User: How can a small protein grip a site where greasy side chains and an exposed strand edge lie among charged residues? The target is a cobalamin biosynthesis protein from Sneathiella.

Target: MKAFLGIGFRSDATLASFEDVYEKVNSGFHICGVATLSGKEKTPAFIQFISEMDVPVSVHSRESLGRFKTPSVTVKSVEIYGVSSVAEASALAAAGPSSRLCGKRQVSDDGMATAAIAMQRKTVGEV

Starting 87-residue minibinder: NQEEEEAVDQALKQGAKNYTIPASILKRYYRMLSGMSADEIEALLASGKYELIAREFMRSFIDYKRRRENGTPPPDDDDYYDDDDNQ

Expert: It must cover the nonpolar surface while satisfying the polar groups it buries. The starting binder pairs a short strand with the target's V57 and V59, sets two helices around the target's I47, and trails an acidic tail. All structures and binding outcomes here are computed, with none measured.

User: What about A23L/F61K/D82E? Binder A23 rests on target D54 and V55, F61 covers target P44 and I47, and D82 grazes target T114.

Expert: Predicted binding is much weaker, with no reliable pose. Leucine may crowd a tight spot, or lysine may bury a charge.

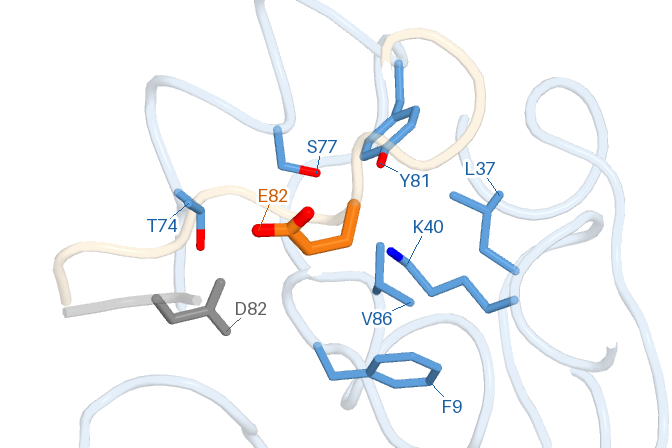
D82E overlaid on the earlier pose near target K40, T74 and S77, with old side chains gray, new ones orange and target residues blue. Only one of the repeated predictions is pictured each time, with dashes for its possible hydrogen bonds; a bond that most other predictions lack is treated as absent in the text.

User: And P74A/D77G? Binder P74 lies against target D12; D77 has no lasting contact.

Expert: Predicted binding is essentially unchanged, so the start remains the running best. A74 meets target S11 and hydrogen-bonds to D12 through its backbone, suggesting proline is dispensable.

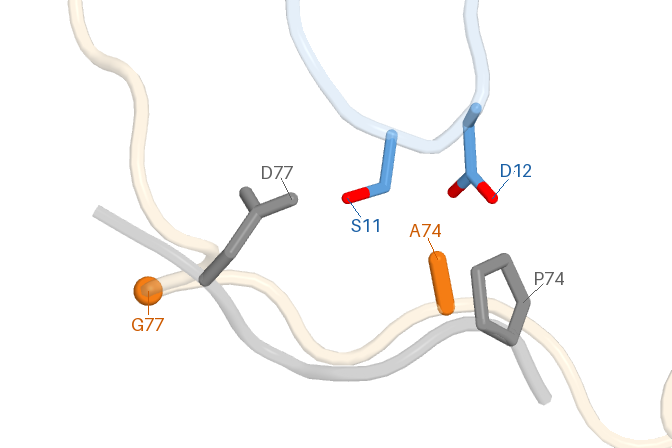
P74A/D77G with target S11 and D12.

User: Y19P/E69A/D77G? Binder Y19 hydrogen-bonds to target E41 and pairs with V59; the others lack steady contacts.

Expert: This underperforms in silico. P19 still pairs with target V59, but binder N18 trades bonds to target S61 and S64 for H60. Proline may strain the strand.

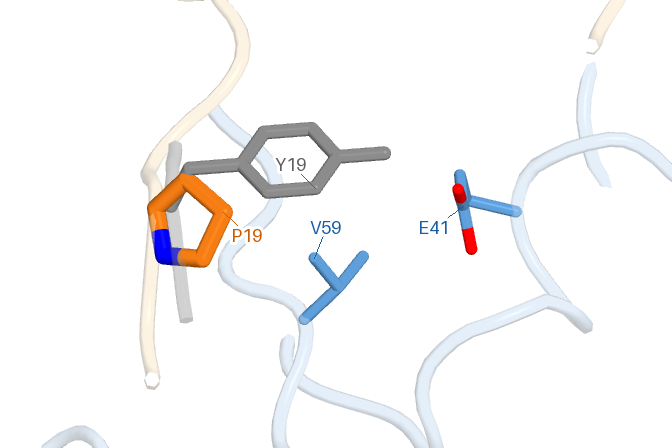
Y19P with target E41 and V59.

User: Y19K/L26F/L44M? Besides Y19, this replaces binder L26, which touches target V57, and L44, which has no steady partner.

Expert: Predicted binding is stronger, and all three replacements enter the running best. F26 reaches target E41, I47, I50 and V57, while K19 keeps the strand pairing. The ring plausibly fills space that leucine leaves empty, though its contribution is not isolated.

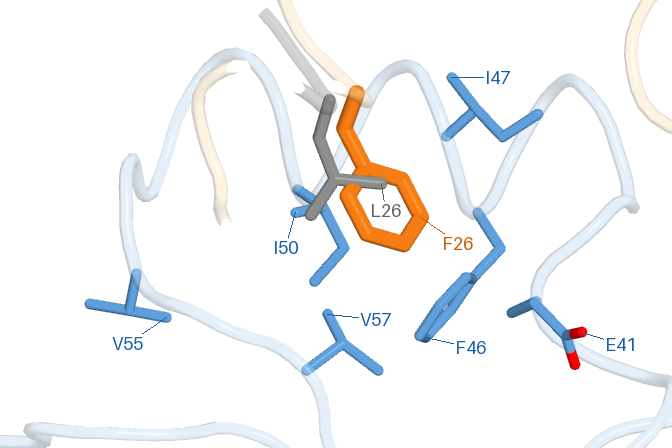
L26F with target E41, I47, I50 and V57.

User: F26N/Y30T/D78V? Binder F26 occupies that patch, Y30 covers target I47, Q48 and S51, and D78 touches target S11 and K40.

Expert: It underperforms badly in silico. N26 and T30 gather at target S51, both leaving I47, and V78 loses its contacts. Small polar side chains probably cannot replace the rings' nonpolar coverage.

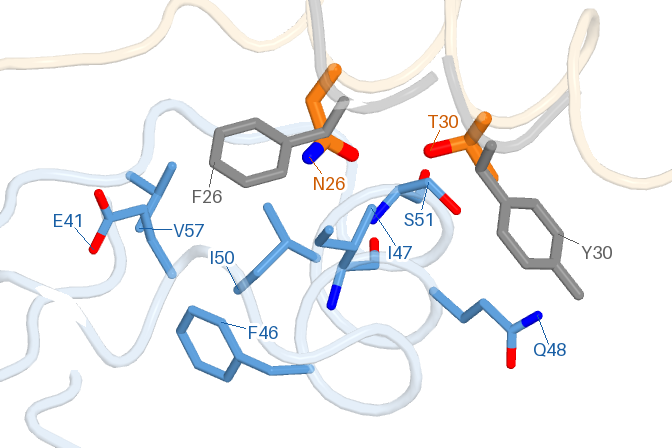
F26N/Y30T with target I47, I50 and S51.

User: P22R/K27R/D78L? Binder P22 brushes target P56, K27 forms a salt bridge with target D54, and D78 sits by target S11 and K40.

Expert: Predicted binding falls sharply, and no dependable pose emerges. Losing proline might loosen the turn into the helix, but the cause is unresolved.

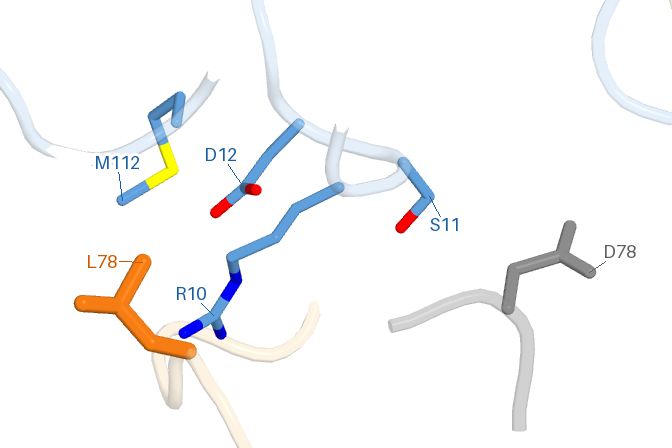
D78L overlaid on the earlier pose near target R10, S11 and D12.

User: K17E/Y30R/D79N? Binder K17 makes a backbone bond with target S61, Y30 covers target I47 and hydrogen-bonds to Q48, and D79 forms a salt bridge with target R10.

Expert: The variant is far weaker in silico and has no convincing placement. Arginine may suit the isoleucine surface poorly, though the other charge changes could also matter.

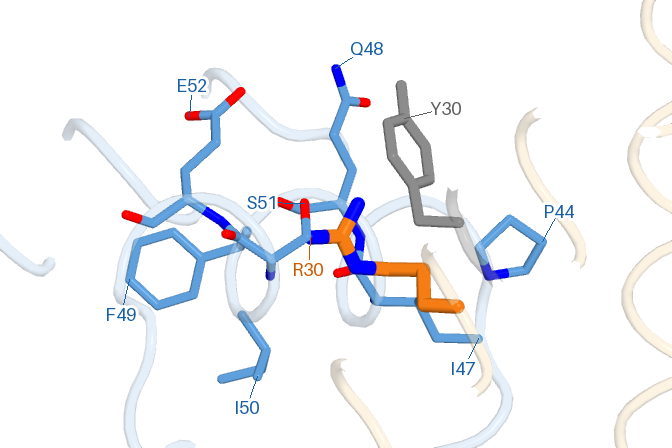
Y30R overlaid on the earlier pose near target I47, Q48 and S51.

User: A23Y/D82Y? Binder A23 adjoins target D54 and V55; D82 now hydrogen-bonds to target T74 and T114.

Expert: Predicted binding is much weaker, without a trustworthy pose. Both variants enlarging A23 fare poorly, hinting at limited room, but both also replace D82.

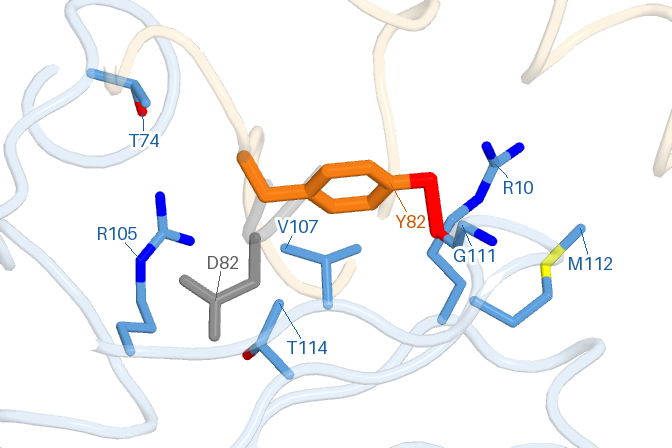
D82Y near target T74, R105 and T114.

User: F26Y/E56S/P74L? Binder F26 nestles by target I47 and V57, E56 sits near the like-charged target E41, and P74 touches target D12.

Expert: This underperforms by a wide margin in silico. Y26 keeps its packing and bonds to the backbone of target E41, S56 bonds to target K42, and L74 disengages. Burying a hydroxyl may cost more than its bond repays, though the contacts show no clear culprit.

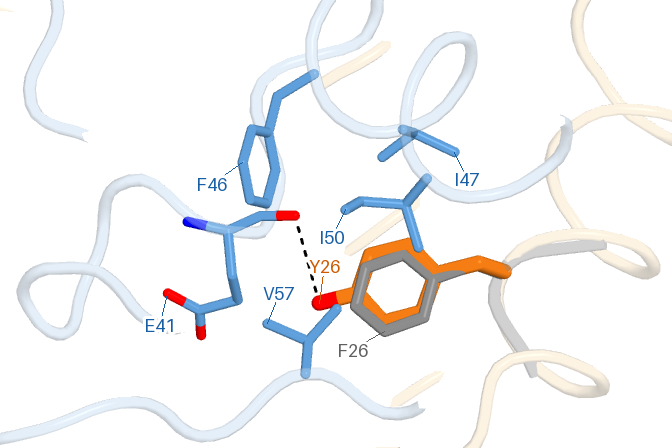
F26Y with target E41, I47, I50 and V57.

User: F57Y/Y80I/Y81T? Binder F57 touches target E41, K42 and I47, Y80 lies among target F9, K40 and V86, and binder Y81 meets target K76.

Expert: Predicted binding weakens. Y57 loses target E41, I80 shifts toward target K76, and T81 moves to target F9 and R10. Either the added hydroxyl or the rearranged tail could be responsible.

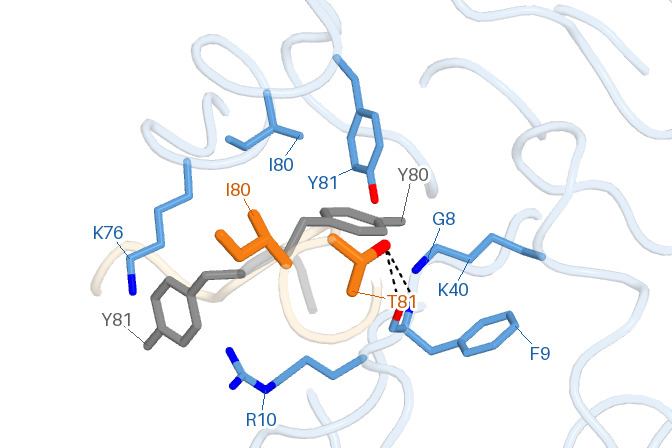
Y80I/Y81T with target F9, R10, K40 and K76.

User: T20I/Y30W? Binder T20 skims target P56, V57 and S58; Y30 lies over target I47, Q48 and S51.

Expert: It is level in silico and is not adopted. I20 contacts target S58, and W30 covers the same residues as tyrosine without bonding to Q48. Aromatic coverage seems more important than that bond.

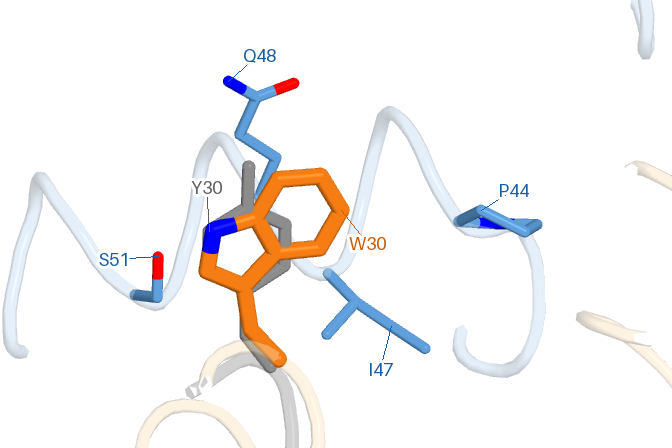
Y30W with target I47, Q48 and S51.

User: K19V/Y64D? Binder K19 pairs with and leans on target V59, while Y64 rests on target P44.

Expert: This outperforms the running best in silico, and both replacements carry forward. V19 keeps the backbone bond and D64 still touches target P44. Binder I21 now reaches target V59, and F26 adds target F46. Valine's preference for strands may help seat the binder, but either replacement could account for the gain.

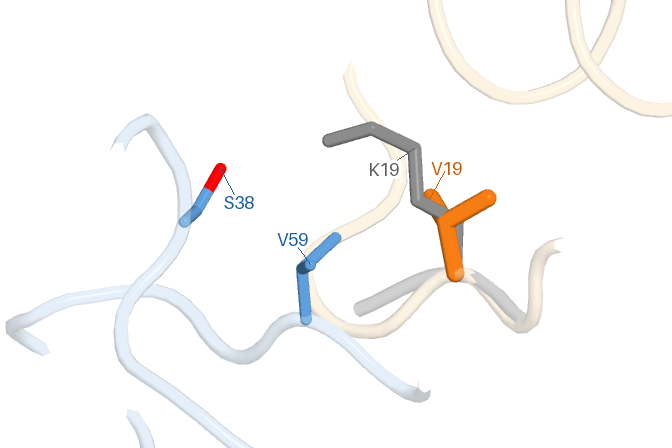
K19V with target S38 and V59.

User: V19K/Y30W/A46N? Binder V19 pairs with target V59, Y30 covers target I47, Q48 and S51, and A46 has no regular contact.

Expert: Predicted binding drops steeply, leaving no credible pose. K19 and W30 are tolerated together earlier, so suspicion falls on asparagine disturbing its helix, or on the combination with D64.

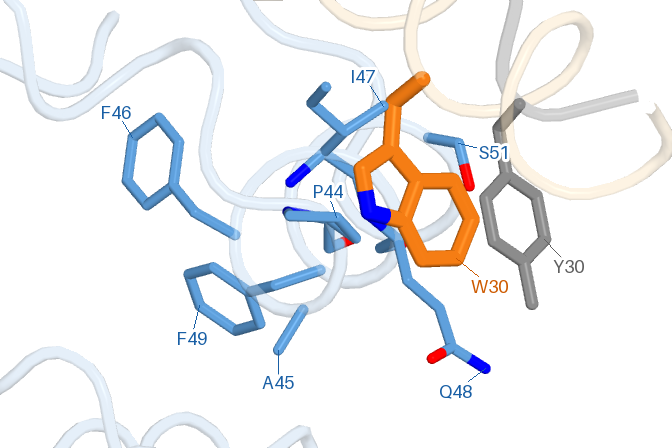
Y30W overlaid on the earlier pose near target I47, Q48 and S51.

User: Y30W/D85A? Binder Y30 has those same partners, and D85 has no stable one.

Expert: Predicted binding holds steady, and the running best stays. W30 again covers target I47, Q48 and S51, supporting the idea that either ring serves.

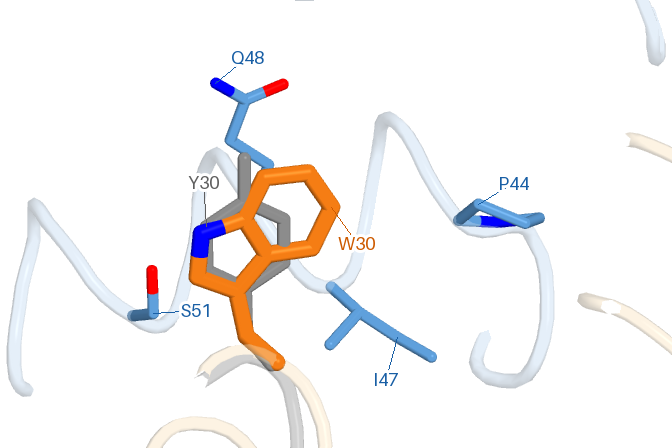
Y30W with target P44, I47, Q48 and S51.

User: V19W/Y30T/D64F? These binder positions contact target V59, the helix around I47, and P44, respectively.

Expert: The variant is much weaker in silico. W19 and F64 keep those partners, but T30 swaps packing on target I47 for a bond to its backbone, and binder F26 loses target E41 and F46. As with the earlier Y30T variant, reduced coverage is a plausible cause.

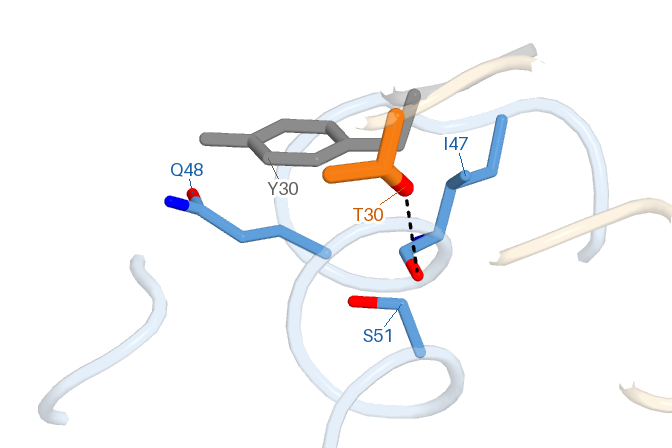
Y30T with target I47, Q48 and S51.

User: D78S/D85A? Binder D78 now forms a salt bridge with target K40 and bonds to target Y81; D85 remains unengaged.

Expert: There is no appreciable predicted change, so neither is kept. S78 only grazes target I80 and Y81, and A85 brushes target R105. The salt bridge appears expendable.

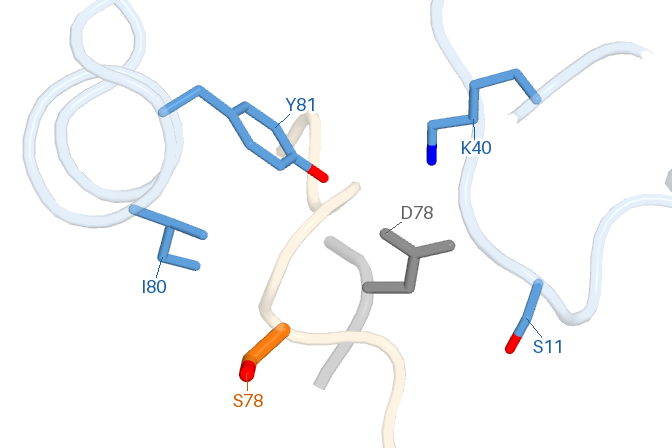
D78S with target K40, I80 and Y81.

User: E56Q/P74A? Binder E56 is still close to target E41, and P74 lies on target D12.

Expert: It ties the running best in silico and is not retained. Q56 lightly touches target E41 and K42, and A74 keeps target D12. The neighboring negative charges apparently cost little.

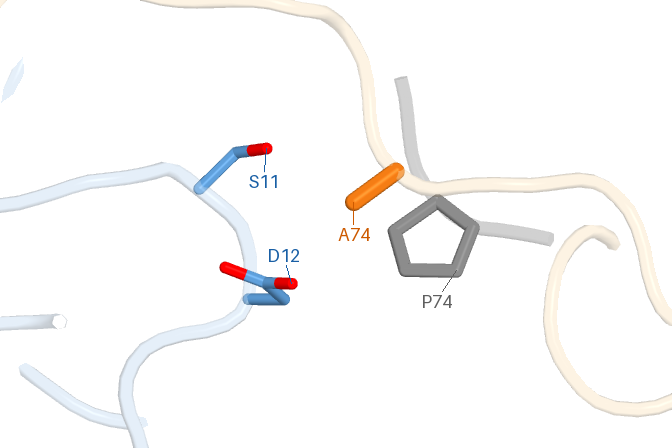
P74A with target S11 and D12.

User: Which design is best overall, and what does this target want?

Expert: The best carries Y19V/L26F/L44M/Y64D, and its predicted binding is far stronger than the start's, with a confidently modelled interface.

Final design: NQEEEEAVDQALKQGAKNVTIPASIFKRYYRMLSGMSADEIEAMLASGKYELIAREFMRSFIDDKRRRENGTPPPDDDDYYDDDDNQ

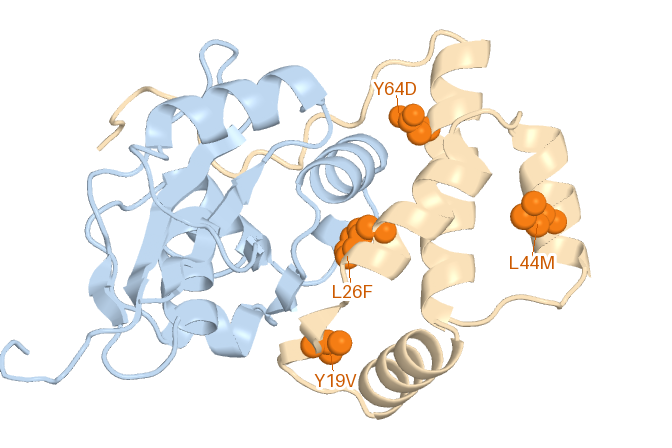
The final complex, target pale blue and binder pale orange, with side chains that differ from the start as orange spheres.

The predictions favor a binder strand whose positions 17, 19 and 21 make backbone bonds with target S61, V59 and V57, with valine a good fit at 19. Beside it, they favor phenylalanine at binder 26 against target F46, I47, I50 and V57, and tyrosine or tryptophan at 30. Binder F57 and F61 complete the cover over target I47, while A23 and K27 meet target D54. Binder 64 needs no ring, and several tail contacts look negotiable.

Because the replacements come in groups, the warnings are tentative. The predictions disfavor proline at binder 19, bulk at 23, polar groups at 26, 57 or 61, and threonine or arginine at 30.